Sequence changes in an antibody Fv modelled against the GOLD domain of endoplasmic reticulum vesicle protein 25

The target is the GOLD domain of endoplasmic reticulum vesicle protein 25 from Eremothecium gossypii.

Target sequence: PFCIRDFVEAGNQVVITMESDGRVGDGQVLSFYVIDSMGNEHRRKKNFAEKLNVAFTAPSSAVFDVCFENKAEAAGRSLMRNVEVNIES

Starting Fv, with heavy (HC) and light (LC) chains each numbered sequentially: VH: QVQLVQSGAEVKKPGASVKVSCKASGYTFTSRSIHWVRQAPGQGLEWMGRIMPSSGYTKYAPRLQDRVTMTRDTSTSTVYMELSSLRSEDTAVYYCARTTVLIPKYWGQGTTVTVSS VL: DVVMTQSPLSLPVTLGQPASISCKSSQSLVDDNGINLLNWFQQRPGQSPRRLIYWASFRDSGVPDRFSGSGSGTDFTLKISRVEAEDVGVYYCMQNYEYPFTFGQGTRLEIK

Co-folded model of the target and the binder:
């Protein structure tokens, strides 16, 4: 997985967006998750291909890991070629 | 201090082509998409397309896709929009814009293109 | 293409009074994460567009809190709680749910 880590204060809005040069049906199977330094999972989405738009409010101050993975890489299929990921808080 | 600076105004005849440049600064050029939006005099906004500067991958508005080409030069942090087979209705101000959250946010100053016979 | 329809197209308002602008889309703009991909821009005379609100209700930094956005699905509203002289301009909604991105026709706000 590819992960971005940042400290976020409680009450701050975390906004995550992603767009890739892939498309539905090209063999890419993306998933993402957000886990904080206390082990709490805040968001998870599986089986998407092209884009992601997510927002949540940090319920506590912690380090947040925002991770993306492509199941096609584990299966030896073609990889996601280009991904534009934006994380804002 | 994200900044997008566009090339100067153009006057063209019908049938010609125009190429407008948009030089980006103040951020990592390949990290965000750049969109092009135009506005005919007294009219609303029309989305033309976008380019992902890291790959050069583009999406164009279907109404323009046979006439528009967007390219980038990563060594100069510049994107280009070329519109061919110009018509009088292509007279407009052309804007480039960098996104946040995949939505245009930081806009260039606009480039006026006038197509007249 | 998703058609965006704004009303009214012309909105004269007395200084200090509220203003409300409607934007309706020809299809739902809610993605599978519950995000409404509807955005509002302001264009003052002679200037480039300025993003005010993204995802229906998220106000950009530097945008006064008298601006608020609401709505979901196909029906969206931009409200200005107390119109000021600097608010004169044209307001556009825009969807980024699918390509091509499309704008409403614009609502011209003016002081009467």
């Amino acid at each position: 997985p590819f992960c971005i880590r940042d400290f976020v204060e409680a009450g701050n809005q975390v906004v995550i967006t992603m767009e890739s040069d892939g498309r539905v049906g090209d063999g890419q199977v993306l998933s993402f998750y957000v886990i904080d330094s206390m082990g709490n999972e805040h968001r998870r989405k599986k089986n998407f291909a092209e884009k992601l738009n997510v927002a949540f409010t940090a319920p506590s101050s912690a380090v947040f890991d925002v991770c993306f993975e492509n199941k096609a890489e584990a299966a030896g299929r073609s990889l996601m070629r280009n991904v534009e990921v934006n994380i804002e808080s | 201090q994200v900044q997008l600076v566009q090339s100067g105004a153009e006057v063209k005849k019908p049938g010609a082509s125009v190429k407008v440049s948009c030089k980006a600064s103040g951020y990592t050029f390949t990290s965000r998409s750049i969109h092009w939006v135009r506005q005919a005099p007294g009219q609303g906004l029309e989305w033309m397309g976008r380019i992902m500067p890291s790959s050069g991958y583009t999406k164009y508005a279907p109404r323009l896709q046979d006439r528009v080409t967007m390219t980038r030069d990563t060594s100069t942090s510049t994107v280009y929009m070329e519109l061919s087979s110009l018509r009088s209705e292509d007279t407009a101000v052309y804007y480039c814009a960098r996104t946040t959250v995949l939505i245009p946010k930081y806009w260039g100053q606009g480039t006026t293109v006038t197509v007249s016979s | 293409d998703v058609v965006m329809t704004q009303s009214p197209l012309s909105l004269p308002v007395t200084l200090g009074q509220p203003a409300s602008i409607s934007c309706k889309s020809s299809q739902s703009l809610v993605d599978d994460n519950g995000i409404n991909l509807l955005n509002w821009f302001q264009q003052r005379p002679g200037q480039s567009p300025r993003r005010l609100i993204y995802w229906a209700s998220f106000r950009d930094s530097g945008v006064p809190d008298r601006f608020s956005g609401s709505g979901s699905g196909t029906d969206f509203t931009l409200k200005i709680s107390r119109v000021e002289a600097e608010d004169v301009g044209v307001y556009y909604c825009m969807q980024n749910y699918e390509y091509p991105f499309t704008f409403g026709q614009g609502t011209r706000l003016e002081i009467k």

All structures and binding effects described here are computed, and none has been measured in the laboratory.

The first variant carries LC W55A, and its predicted binding is weaker. In CDR-L2, the tryptophan lies across target strand residues V15, T17, N53 and V54, whereas alanine makes no lasting contact. HC R32 and HC S33 also lose hydrogen bonds, although the arginine finds new partners. The broad indole probably covers a surface that a methyl group cannot reach. The starting design remains the parent sequence.

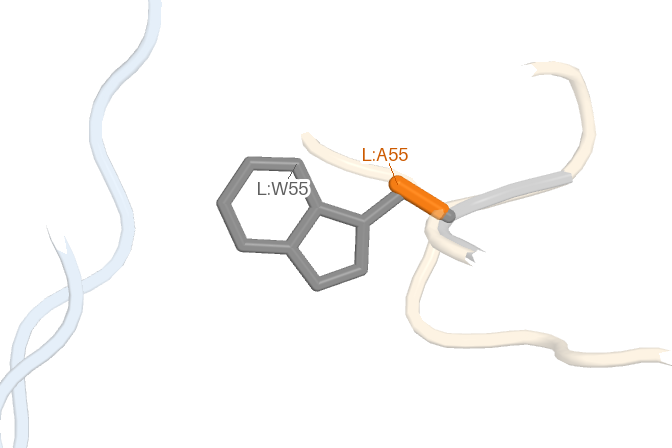
LC W55A, with the old binder laid onto the new pose, the old side chain gray and the new one orange; target residues, blue in close-ups, are too distant to be drawn here. These views use one predicted model apiece and draw its polar contacts as dashes; the discussion ignores those that don't recur across predictions.

HC K105A + LC Y97L leaves predicted affinity essentially unchanged and is not kept. HC position 105, in CDR-H3, has no steady target contact with either side chain. LC position 97, in CDR-L3, hydrogen bonds to target K51 through its backbone, which leucine can do as readily as tyrosine.

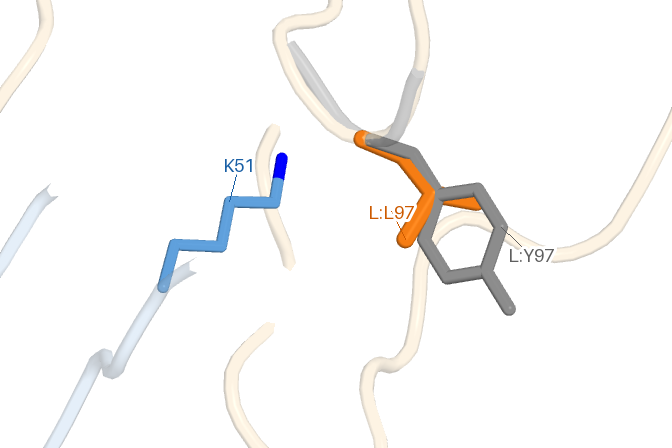
LC Y97L beside target K51.

With HC I34M + HC Y57D + HC T100K, predicted affinity increases. In CDR-H2, aspartate 57 keeps the tyrosine's contact with target D21 and adds a salt bridge to target R23. HC position 34, in CDR-H1, makes no steady contact before or after. In CDR-H3, threonine 100 grazes target E88, while lysine grazes E84 and N86. Target E84 also trades its hydrogen bonds with HC S33 for a salt bridge with HC R32 and a bond to the HC V101 backbone. Better charge pairing is a plausible cause, but no single mutation can be credited. All three enter the parent sequence.

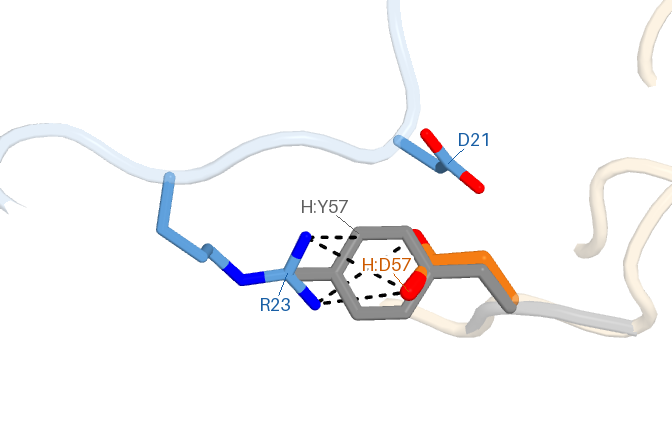
HC Y57D with target D21 and R23, the old binder laid onto the new pose.

The calculation is indifferent to HC K100S + LC F58N, so the parent sequence stands. Serine, like lysine, only brushes target E84. In CDR-L2, the phenylalanine's contacts with target Q13 and A55 give way to a hydrogen bond from asparagine to Q13, which may compensate for the missing ring.

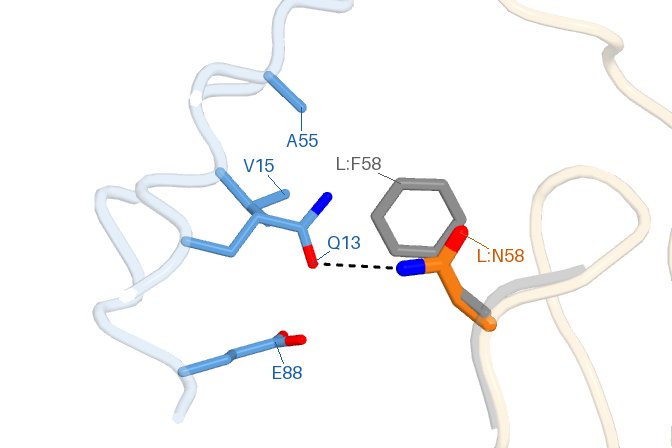
LC F58N with target Q13, V15, A55 and E88.

LC I35V + LC Y97L has about the same predicted binding as the parent sequence and is set aside. Isoleucine 35, in CDR-L1, rests against target N53 and V54, which the shorter valine scarcely reaches. The backbone bond from LC position 97 to target K51 persists. A snug fit at LC position 35 appears dispensable.

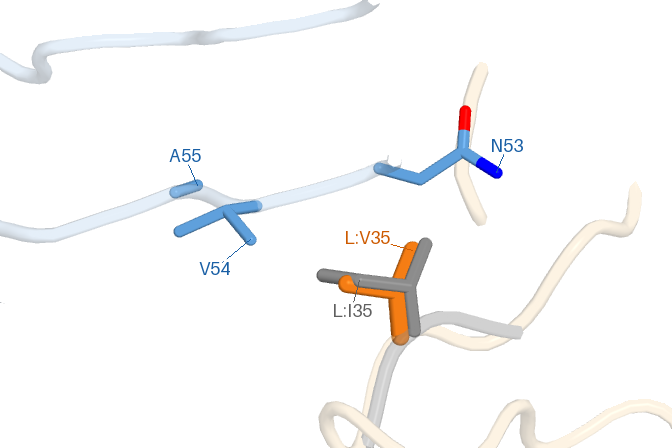
LC I35V with target N53, V54 and A55.

LC N96Q makes no appreciable difference to predicted affinity and is not retained. This CDR-L3 residue also bonds to target K51 through its backbone, before and after, which probably explains why an extra methylene is tolerated.

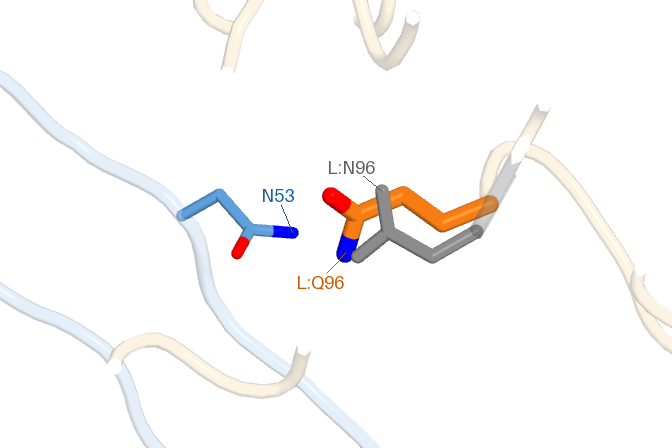
LC N96Q beside target N53.

For LC D32T, predicted binding is about level, and the parent sequence is kept. In CDR-L1, a salt bridge to target K45 becomes a hydrogen bond, so a neutral polar group seems sufficient. The bridge between HC D57 and target R23 also disappears in this model, a caution against treating that pair as essential.

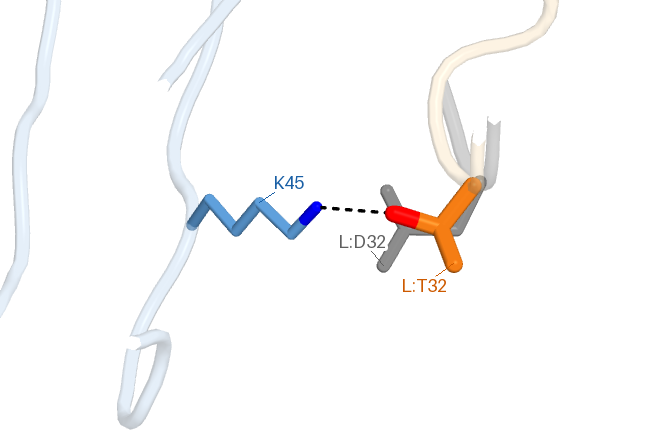
LC D32T beside target K45.

HC S54Q is neither favored nor disfavored by the calculation and is not carried forward. The CDR-H2 serine hydrogen bonds to target R81, while the longer glutamine leans against that arginine. The exchange appears roughly even.

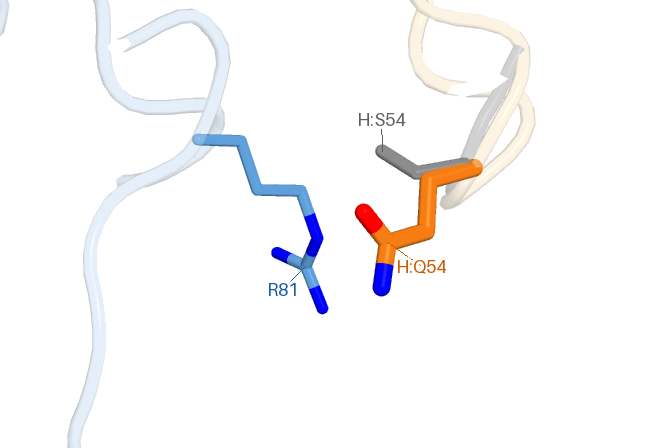
HC S54Q beside target R81.

HC T30K + LC Y97L gives slightly stronger predicted binding and becomes the parent sequence. Neither threonine nor lysine at HC position 30, in CDR-H1, contacts the target steadily, and LC L97 preserves the backbone bond to target K51. The contacts do not explain this small gain.

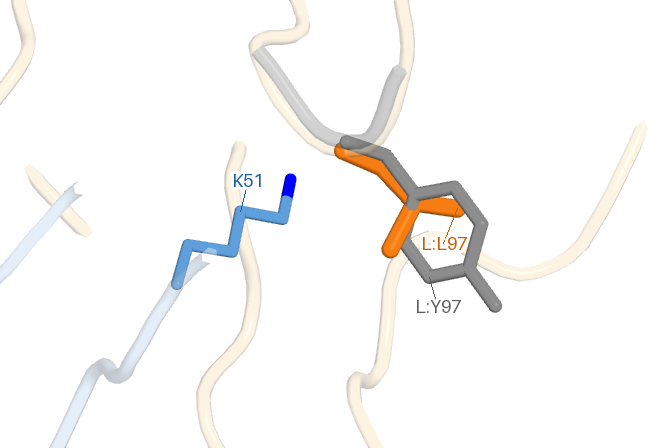
LC Y97L beside target K51.

With HC K30T + HC K100N + LC L97Y, predicted affinity decreases, and the variant is dropped. The two reversions leave their own contacts as they were. Asparagine 100 hydrogen bonds to target E88, replacing the lysine's glancing contacts with E84 and N86. Meanwhile HC R32 moves toward target V85 and N86, and target E84 loses both its salt bridge with that arginine and its bond to the HC V101 backbone. These losses may outweigh the new bonds, although they cannot be assigned to one mutation.

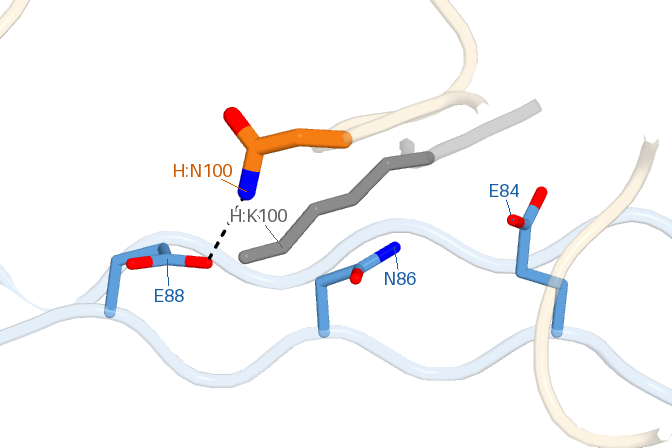
HC K100N with target E84, N86 and E88.

HC T99S + HC K100N leaves predicted binding much as it was and is not adopted. HC position 99, in CDR-H3, has no steady contact in either form. Asparagine 100 now bonds to target E84, which keeps its other partners. Asparagine is thus tolerated in this setting, suggesting that the preceding decrease depends on the combination.

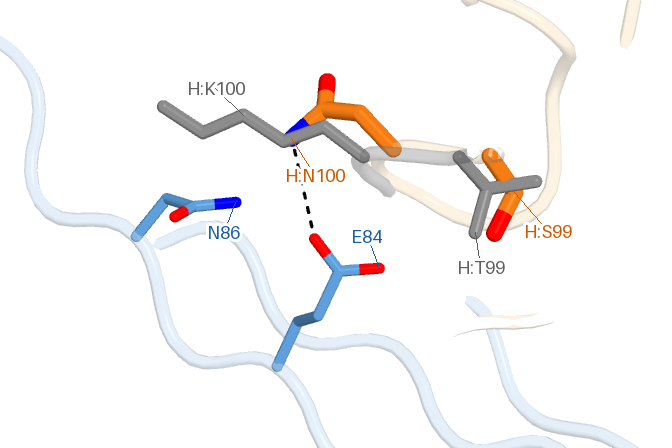
HC T99S + HC K100N with target E84 and N86.

LC L97Y alone has little effect on predicted affinity, so leucine stays. Both residues make the backbone bond to target K51. This isolated comparison suggests that the choice between the two side chains matters little.

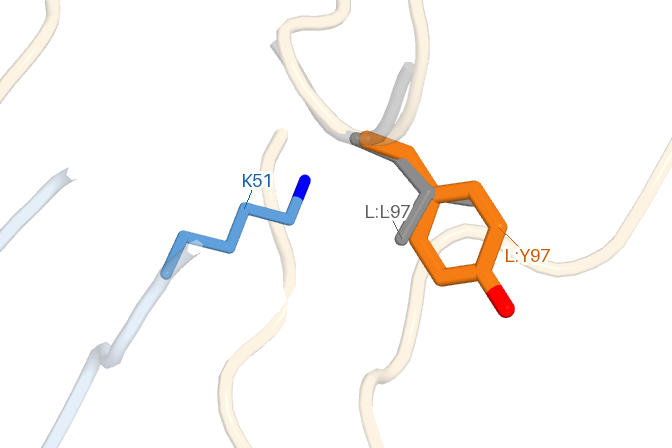
LC L97Y beside target K51.

HC S31L + HC M52E + LC Y99N is strongly disfavored by the calculation and is discarded. HC position 31, in CDR-H1, only skims target N82 as either residue. In CDR-H2, methionine 52 lies against target E19, S20 and D21. Glutamate instead contacts target R81 and bonds to N82, but brings its negative charge close to E19. In CDR-L3, asparagine 99 loses the tyrosine's hydrogen bond to that same target glutamate. Charge repulsion and lost methionine packing are a likely explanation, though HC M52E is not tested alone.

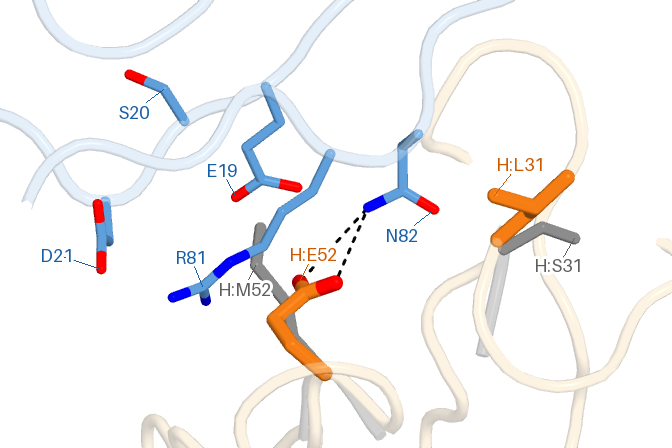
HC S31L + HC M52E with target E19, S20, D21, R81 and N82.

With LC Y99T, predicted affinity increases slightly, and threonine joins the parent sequence. The tyrosine's hydrogen bond to target E19 is lost and no steady contact replaces it, so the contacts do not account for the gain. That bond appears expendable, which makes its loss a less likely cause of the preceding large decrease.

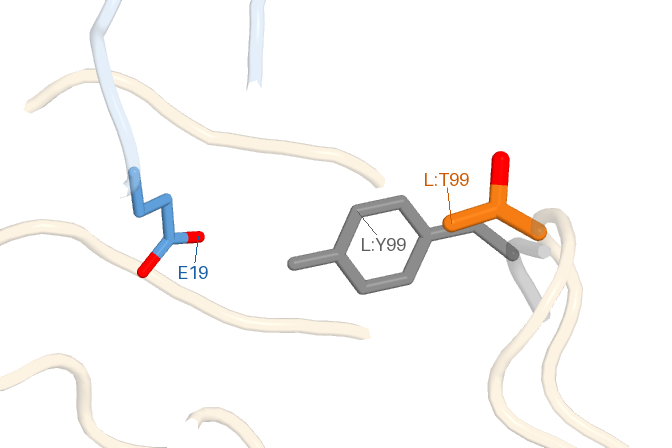
LC Y99T beside target E19.

For HC S54I + LC F58V, predicted binding is weaker, and the parent sequence stands. HC S54 only brushes target M80 and N82, while isoleucine settles against M80. Valine at LC position 58 gives up the phenylalanine's contact with target A55 and merely grazes E88. LC N33 and LC W55 also lose contact with target V54, and HC L102 with target E19. Unlike asparagine, valine may remove the ring without offering a hydrogen bond in return, but the HC mutation could also contribute.

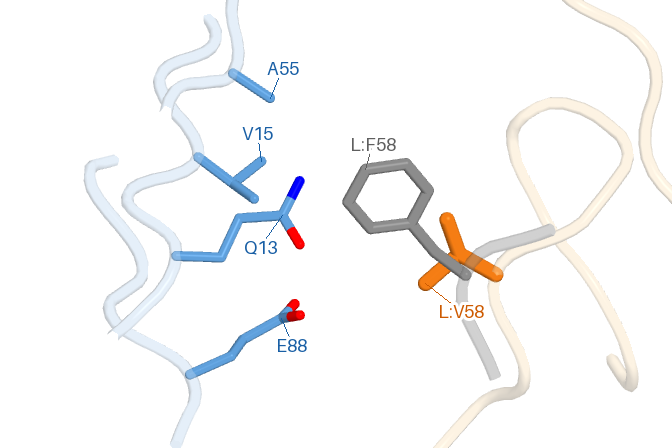
LC F58V with target Q13, V15, A55 and E88.

HC K100Q + LC I35V produces no clear change in predicted binding and is not kept. Glutamine skims target E84 and N86 as lysine does. Valine retains contact with target N53 but not V54, and LC D31 loses its hydrogen bond to N53. Both mutated positions again appear tolerant.

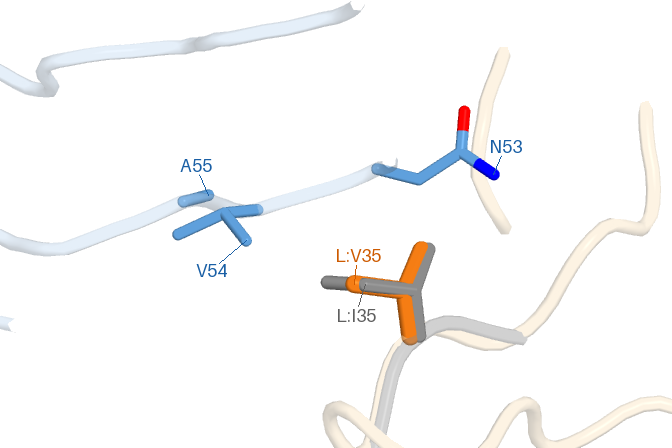
LC I35V with target N53, V54 and A55.

The best design overall is the parent sequence established by LC Y99T. It differs from the start by HC T30K + HC I34M + HC Y57D + HC T100K + LC Y97L + LC Y99T. Its predicted binding is much stronger than that of the starting design, and its interface is modelled with confidence.

Final sequence: VH: QVQLVQSGAEVKKPGASVKVSCKASGYTFKSRSMHWVRQAPGQGLEWMGRIMPSSGDTKYAPRLQDRVTMTRDTSTSTVYMELSSLRSEDTAVYYCARTKVLIPKYWGQGTTVTVSS VL: DVVMTQSPLSLPVTLGQPASISCKSSQSLVDDNGINLLNWFQQRPGQSPRRLIYWASFRDSGVPDRFSGSGSGTDFTLKISRVEAEDVGVYYCMQNLETPFTFGQGTRLEIK

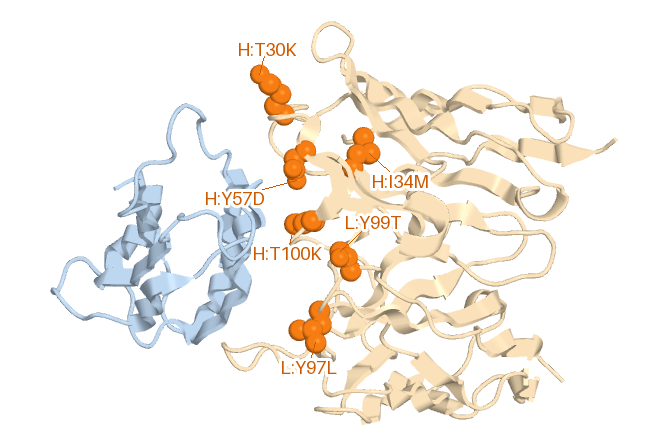
The final complex, with the target pale blue, the binder pale orange and side chains that differ from the start as orange spheres.

The predictions favor a binder that covers the target's strands with large nonpolar side chains. The clearest case is LC W55, which spans target V15, T17, N53, V54 and A55 in the final model. Beside it, LC position 58 appears to accept an aromatic ring or a hydrogen-bonding amide. HC V101 and HC L102 extend the cover over target T17 to E19, although neither is varied.

Around the target's charged residues, the favored arrangement places uncharged, flexible HC M52 against E19, S20 and D21. HC R50 pairs with target E19, HC D57 with target R23, and HC R32 and the HC V101 backbone with target E84. These pairings characterize the best model, but their separate contributions are not established.

There is more latitude at LC positions 96 and 97, which bind through the backbone, at LC positions 32 and 35, and in most settings at HC position 100. Threonine is slightly preferred to tyrosine at LC position 99. The predictions argue against truncating LC W55 and, less certainly because the mutations come in groups, against an acid at HC position 52, valine at LC position 58 together with isoleucine at HC position 54, and combinations that draw the heavy chain's partners away from target E84.